Interviewer: What is the target?

Designer: A Corynebacterium protein annotated as tRNA adenosine deaminase, possibly just one domain of it.

Interviewer: The target sequence is MAKTIVLHPFEGVEFPTPSGTGMVRFGDDLDAVAAVLGPDFTRTPGSSRITFDEPFVHVSIGDGGVEFIELAADEPGAAIELGGVDLARLDAIECARHLREVNGDADVNEDEAPASYVYAGIGVSVWQSHALQTALDELAAARAADEEPEEGIDFFEGEVELARHFEAIGLASRGYVQEYFA

The starting design, a 74-residue minibinder, is MSREFTVNEKALIFWLARDAAEYIRANGDTDADANVGLFEDQVEALAEKIDADYDDVLEAFMDQLRQRARRGFR

Co-folded model of the target and the binder:
């Protein structure tokens, strides 16, 4: 049975639960979040970030409640859908292109492109520690080098596979997006 | 402007940088330059192993570490 997580821009994230589905909404307090994600979470003293392990989710809870929800996108068997499209199945280049289309004419923060994008029109962010395009470029350069044994090529091929998909997909409240981009 | 590294030497340097980035992020940080001191002994050992100047290996390592240690899921 596949798990399906559904992004609802500027409203929250819908998670599967044993009884069906539950929604973590922007503005929720921790008790409301735990009612959906369960009572077992980790918190660093003085931090707004709360970590749930099942599913693996970071929730940032500020003075006004939940303001950012970040999902591990690299876990097998989990769908993360926006408008019926599973973002976790797209490779990082395809995913970025799709999100830009959905974002329309709204701003995109590309300060850390191609590893990270923030799509202001839908409050979606994506991130990976080593960008797929960079990994592809490095592999191409390694293959063009005439002097190297296969072990180095194998490493760079592995890097492309590790970079195939974004590692994190986040959803932000309107206020959080505005503070991030201001 | 520095020594050119072979594909295998680059792979070793980039692997070390990937491991260092995971360590930094696991400790709640994303500042590669502030954390370089944690990895200097390892960079020096790698430079000796591949018969390269420490500063050349450090430069390549730091270029990769800055890219990989950026904010993220962790």
């Amino acid at each position: 049975m596949a798990k399906t997580i559904v992004l609802h821009p500027f409203e929250g994230v819908e998670f599967p639960t044993p009884s069906g589905t539950g929604m973590v909404r922007f503005g929720d307090d921790l008790d409301a979040v735990a009612a959906v994600l369960g009572p077992d979470f980790t918190r660093t003293p003085g931090s707004s970030r709360i970590t749930f392990d099942e599913p693996f989710v970071h929730v940032s809870i500020g003075d006004g409640g939940v303001e950012f929800i970040e999902l591990a996108a690299d876990e097998p068997g989990a769908a993360i859908e926006l408008g019926g499209v599973d973002l976790a199945r797209l490779d990082a280049i395809e995913c970025a292109r799709h999100l830009r289309e959905v974002n329309g004419d709204a701003d995109v923060n590309e300060d850390e492109a191609p590893a990270s994008y923030v799509y202001a029109g839908i409050g979606v962010s994506v991130w990976q520690s080593h960008a797929l395009q960079t990994a592809l470029d490095e592999l191409a350069a390694a293959r063009a080098a005439d002097e190297e044994p296969e072990e180095g090529i194998d490493f760079f091929e592995g890097e492309v596979e590790l970079a195939r998909h974004f590692e994190a997909i986040g959803l932000a409240s309107r206020g959080y997006v505005q503070e991030y981009f201001a | 402007m520095s020594r050119e590294f072979t594909v295998n030497e680059k792979a070793l340097i980039f692997w070390l940088a990937r491991d260092a980035a995971e360590y930094i992020r696991a400790n709640g940080d994303t500042d590669a330059d502030a954390n370089v001191g944690l990895f200097e002994d390892q960079v020096e050992a790698l430079a000796e192993k591949i018969d390269a100047d420490y500063d050349d290996v450090l430069e390549a390592f730091m270029d990769q570490l800055r890219q990989r240690a950026r904010r993220g899921f962790r």

Where does it sit?

Designer: Against the target's helices and loops from about Glu138 to Leu162, and a neighboring surface around Glu112, Trp127 and His130. The site mixes acidic and hydrophobic side chains. All structures and binding effects here are computed, with none measured in a laboratory.

Interviewer: What happens when binder Arg68 goes to Glu and Arg71 to Met?

Designer: The candidate underperforms in silico, and no reliable pose emerges. Arg68, in helix 3, normally hydrogen-bonds to target His130 and forms a salt bridge with Glu159, while loop residue Arg71 only grazes Trp127. Glutamate could repel Glu159, though the two changes can't be separated.

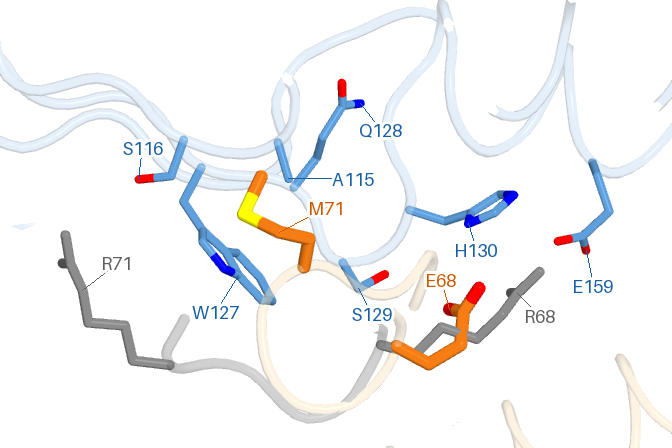
Binder Arg68 to Glu and Arg71 to Met, overlaid on the baseline pose near target Trp127, His130 and Glu159, with old side chains gray, new ones orange and target residues blue. The close-ups each come from a single predicted structure, whose polar contacts are dashed; the text goes by what most predictions agree on, which may be fewer bonds.

Interviewer: And Arg25 to Lys, in helix 1?

Designer: Predicted binding is much weaker. Arginine rests against target Trp127, whereas the lysine version has no dependable placement. Both are positive, so arginine's flat guanidinium group may be what suits the aromatic ring.

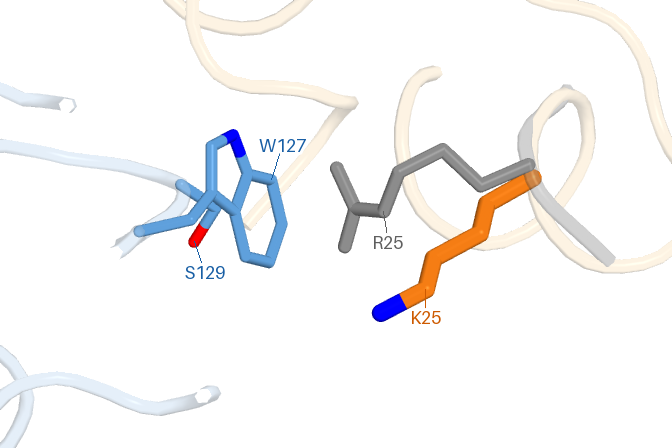
Binder Arg25 to Lys, overlaid on the baseline pose beside target Trp127 and Ser129.

Interviewer: What about Arg18 to Lys, on the same helix?

Designer: It outperforms the start in silico and becomes the baseline. Lysine keeps the salt bridge to target Glu159 but gives up arginine's contact with Leu162. The contacts don't explain the gain.

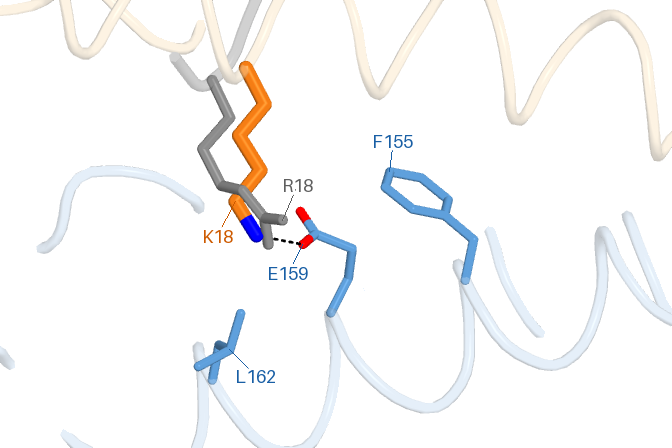
Binder Arg18 to Lys with target Phe155, Glu159 and Leu162.

Interviewer: How does Arg71 to Tyr fare?

Designer: It underperforms badly in silico, leaving the pose uncertain. This loop arginine hardly reaches target Trp127, so lost contacts say little. A rigid ring may fit poorly here, or the charge may matter on an acidic target.

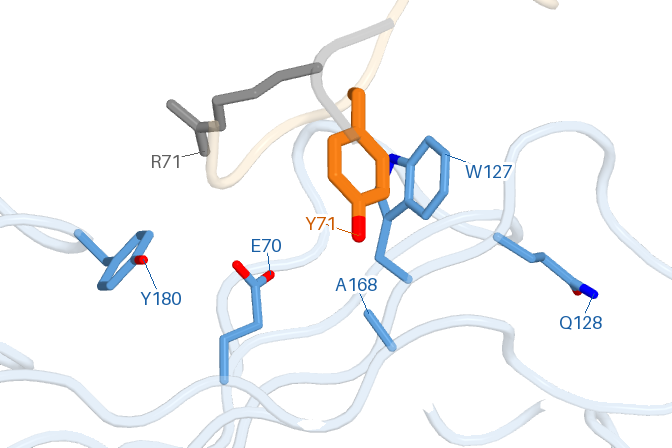
Binder Arg71 to Tyr, overlaid on the baseline pose near target Glu70, Trp127 and Tyr180.

Interviewer: And Asn8 to Asp, early in helix 1?

Designer: Predicted binding is much stronger, and this becomes the baseline. Asparagine hydrogen-bonds to the backbone of target Gly152. Aspartate bonds to the backbone of Glu150, Glu151 and Gly152, and nestles against Pro149 and Glu150. Its carboxylate probably gathers backbone NH groups where the target's loop enters a helix, outweighing the nearby negative charge of Glu150.

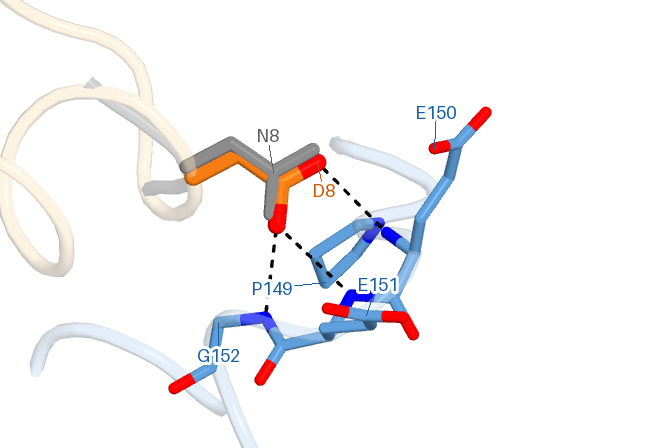
Binder Asn8 to Asp with target Pro149, Glu150, Glu151 and Gly152.

Interviewer: What does Val7 to Trp do, next door?

Designer: It makes predicted binding far weaker, with no trustworthy pose. Valine fits among target Ala142, Glu147, Pro149, Gly152 and Phe156, and its backbone hydrogen-bonds to Glu147. Tryptophan is probably too large for that space.

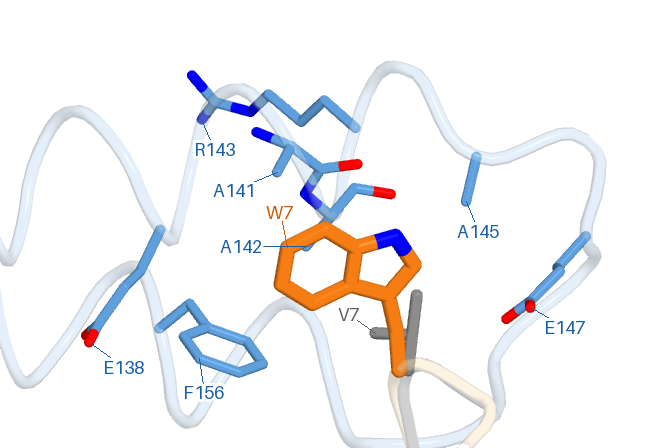
Binder Val7 to Trp, overlaid on the baseline pose near target Ala142, Glu147 and Phe156.

Interviewer: Lys10 to Tyr, together with Arg70 to Lys?

Designer: The pair underperforms by a wide margin in silico and lacks a convincing pose. In the baseline, Lys10 on helix 1 just brushes target Phe156, and loop residue Arg70 forms a salt bridge with Glu112. Tyrosine might crowd the interface, or lysine might bridge less well. Neither is tested alone.

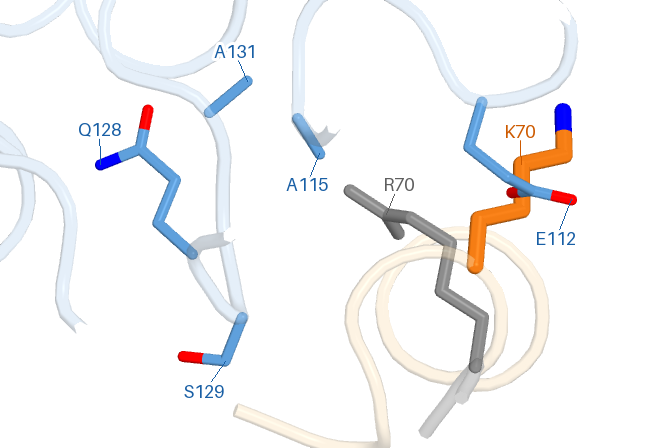
Binder Arg70 to Lys, overlaid on the baseline pose near target Glu112 and Ser129.

Interviewer: What about Val7 to Ala with Ala11 to Gln, both in helix 1?

Designer: Predicted binding is much weaker, and the binder's placement is unresolved. Alanine would fill less of valine's pocket. Ala11 lies close against target Gly152 and Phe155, where glutamine may lack room. Either could be responsible.

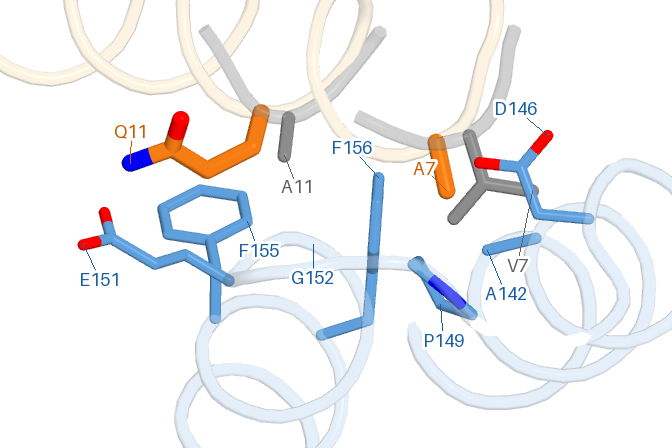
Binder Val7 to Ala and Ala11 to Gln with target Ala142, Gly152, Phe155 and Phe156.

Interviewer: And Lys18 to Tyr?

Designer: In silico it underperforms heavily, without a reliable pose. Tyrosine can't reproduce the salt bridge that both lysine and arginine make with target Glu159, which suggests this position needs positive charge.

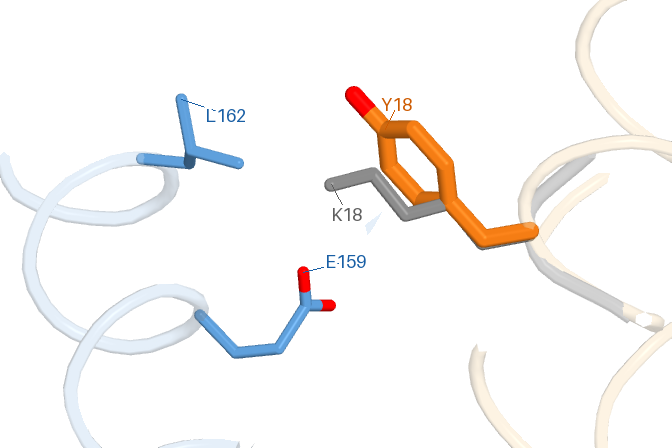
Binder Lys18 to Tyr, overlaid on the baseline pose beside target Glu159 and Leu162.

Interviewer: How about Val7 to Glu?

Designer: Predicted binding is weaker. Glutamate keeps target Ala142, Pro149 and the backbone bond to Glu147, but loses Gly152 and Phe156. Binder Asp8 also lets go of Glu150. The pocket seems to prefer a compact, nonpolar occupant.

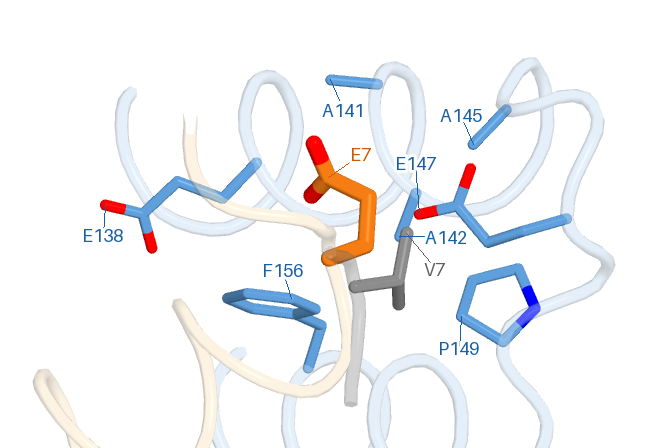
Binder Val7 to Glu with target Ala142, Glu147, Pro149 and Phe156.

Interviewer: What comes of Gln64 to Leu and Arg68 to Ile, in helix 3?

Designer: Far weaker predicted binding, and no settled pose. Gln64 hydrogen-bonds to target Glu138, and Arg68 engages His130 and Glu159. Hydrocarbon side chains can't supply those polar links, although this pair doesn't show which loss matters more.

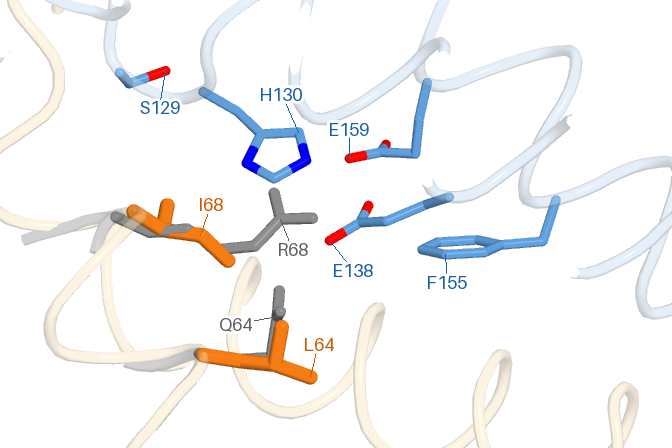
Binder Gln64 to Leu and Arg68 to Ile, overlaid on the baseline pose near target His130, Glu138 and Glu159.

Interviewer: And Arg25 to Met?

Designer: That underperforms in silico. Methionine makes no lasting contact with the target, so the Trp127 interaction goes. Farther along the helix, binder Val7 and Asp8 also lose some hold on the target's loop. As with lysine, a long side chain apparently can't stand in for guanidinium.

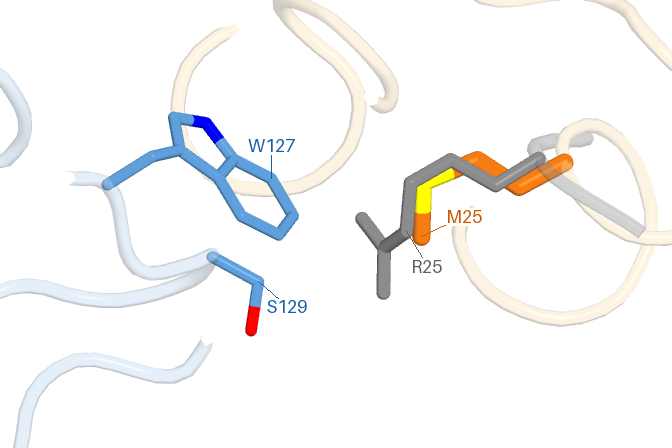
Binder Arg25 to Met with target Trp127 and Ser129.

Interviewer: What about Lys18 to Arg with Ile24 to Met?

Designer: This candidate outperforms the baseline in silico and replaces it. Arg18 regains target Leu162 and keeps the Glu159 bridge. Position 24, in helix 1, has no persistent target contact with either residue. Elsewhere, binder Ala11 loses target Gly152, Gln64 loses Glu138, and Arg71 approaches the like-charged target Arg49. Since lysine did better at 18 earlier, neither change can claim the credit, and the contacts leave the gain unclear.

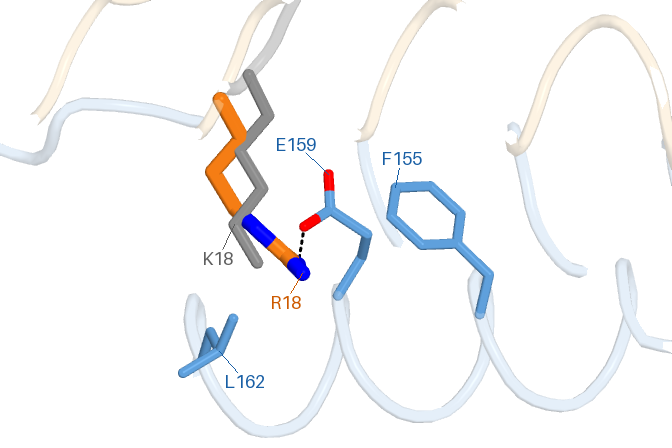
Binder Lys18 to Arg with target Phe155, Glu159 and Leu162.

Interviewer: Asp8 to Arg, along with Trp15 to Arg?

Designer: Predicted binding is weaker. Arg8 touches target Pro149 but makes none of aspartate's backbone bonds, while Arg15, in helix 1, still leans on Phe155. Binder Arg25 loses Trp127, though binder Phe73 picks it up and Ala11 regains Gly152. The missing hydrogen bonds are a plausible cause, but losing tryptophan may contribute.

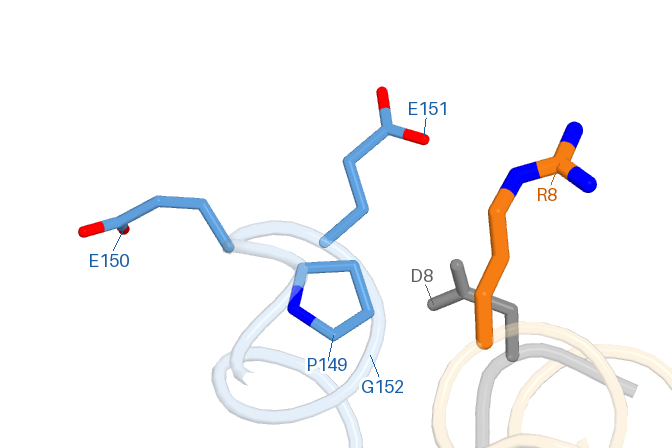
Binder Asp8 to Arg with target Pro149, Glu150, Glu151 and Gly152.

Interviewer: And Asp8 to Pro with Gly72 to Thr?

Designer: Together they underperform in silico. Proline touches target Glu151 without hydrogen bonding, and binder Val7 loses Pro149. In the binder's tail loop, Gly72 only skims target Ser116 and Trp127, whereas threonine meets Glu112. The result fits a need for aspartate's bonds, without isolating it.

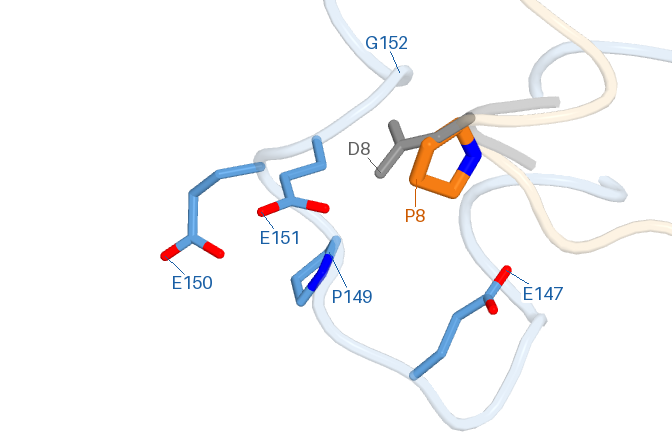
Binder Asp8 to Pro with target Glu147 and Pro149 through Gly152.

Interviewer: What does Arg68 to Ile do alone?

Designer: Predicted binding is much weaker, with no credible pose. Isoleucine offers neither the hydrogen bond to target His130 nor the salt bridge to Glu159. This change is enough by itself, which supports a role for Arg68 in both earlier pairs that replaced it.

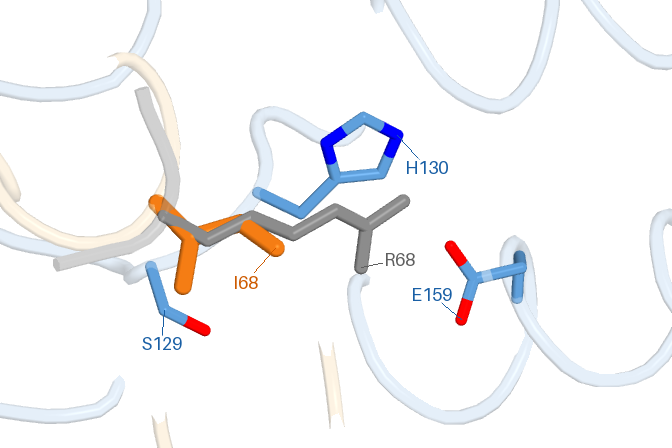
Binder Arg68 to Ile, overlaid on the baseline pose near target Ser129, His130 and Glu159.

Interviewer: Which design comes out best overall?

Designer: The one carrying Asn8 to Asp and Ile24 to Met, with position 18 back at its original arginine. It far outperforms the start in silico, and its interface is predicted with confidence.

Its sequence is MSREFTVDEKALIFWLARDAAEYMRANGDTDADANVGLFEDQVEALAEKIDADYDDVLEAFMDQLRQRARRGFR

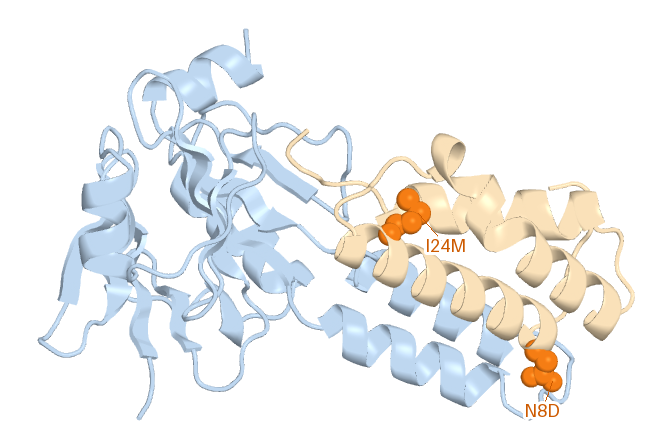
The final complex, with the target pale blue, the binder pale orange and side chains that differ from the start as orange spheres.

Interviewer: So what does this target want from a binder?

Designer: On helix 1, the predictions favor compact, nonpolar valine at 7 and aspartate at 8, bonding to the target backbone from Glu150 to Gly152. Binder Ala11, Phe14 and Trp15 cover target Phe155, though none is tested alone. Position 18 favors lysine or arginine facing Glu159, and 25 favors arginine against Trp127.

At the binder's other end, they favor Arg68 for target His130 and Glu159, and Arg71 over tyrosine. Binder Arg70 pairs with Glu112, and Phe73 lies against target Phe68, Val118, Tyr176 and Tyr180, but their individual worth is untested.

The predictions argue against bulk or negative charge at 7, giving up the hydrogen bonds at 8, and removing positive charge at 18 or 68. Charge alone is a poor guide: lysine can't replace arginine at 25, and aspartate is favored at 8 despite the target's acidic loop.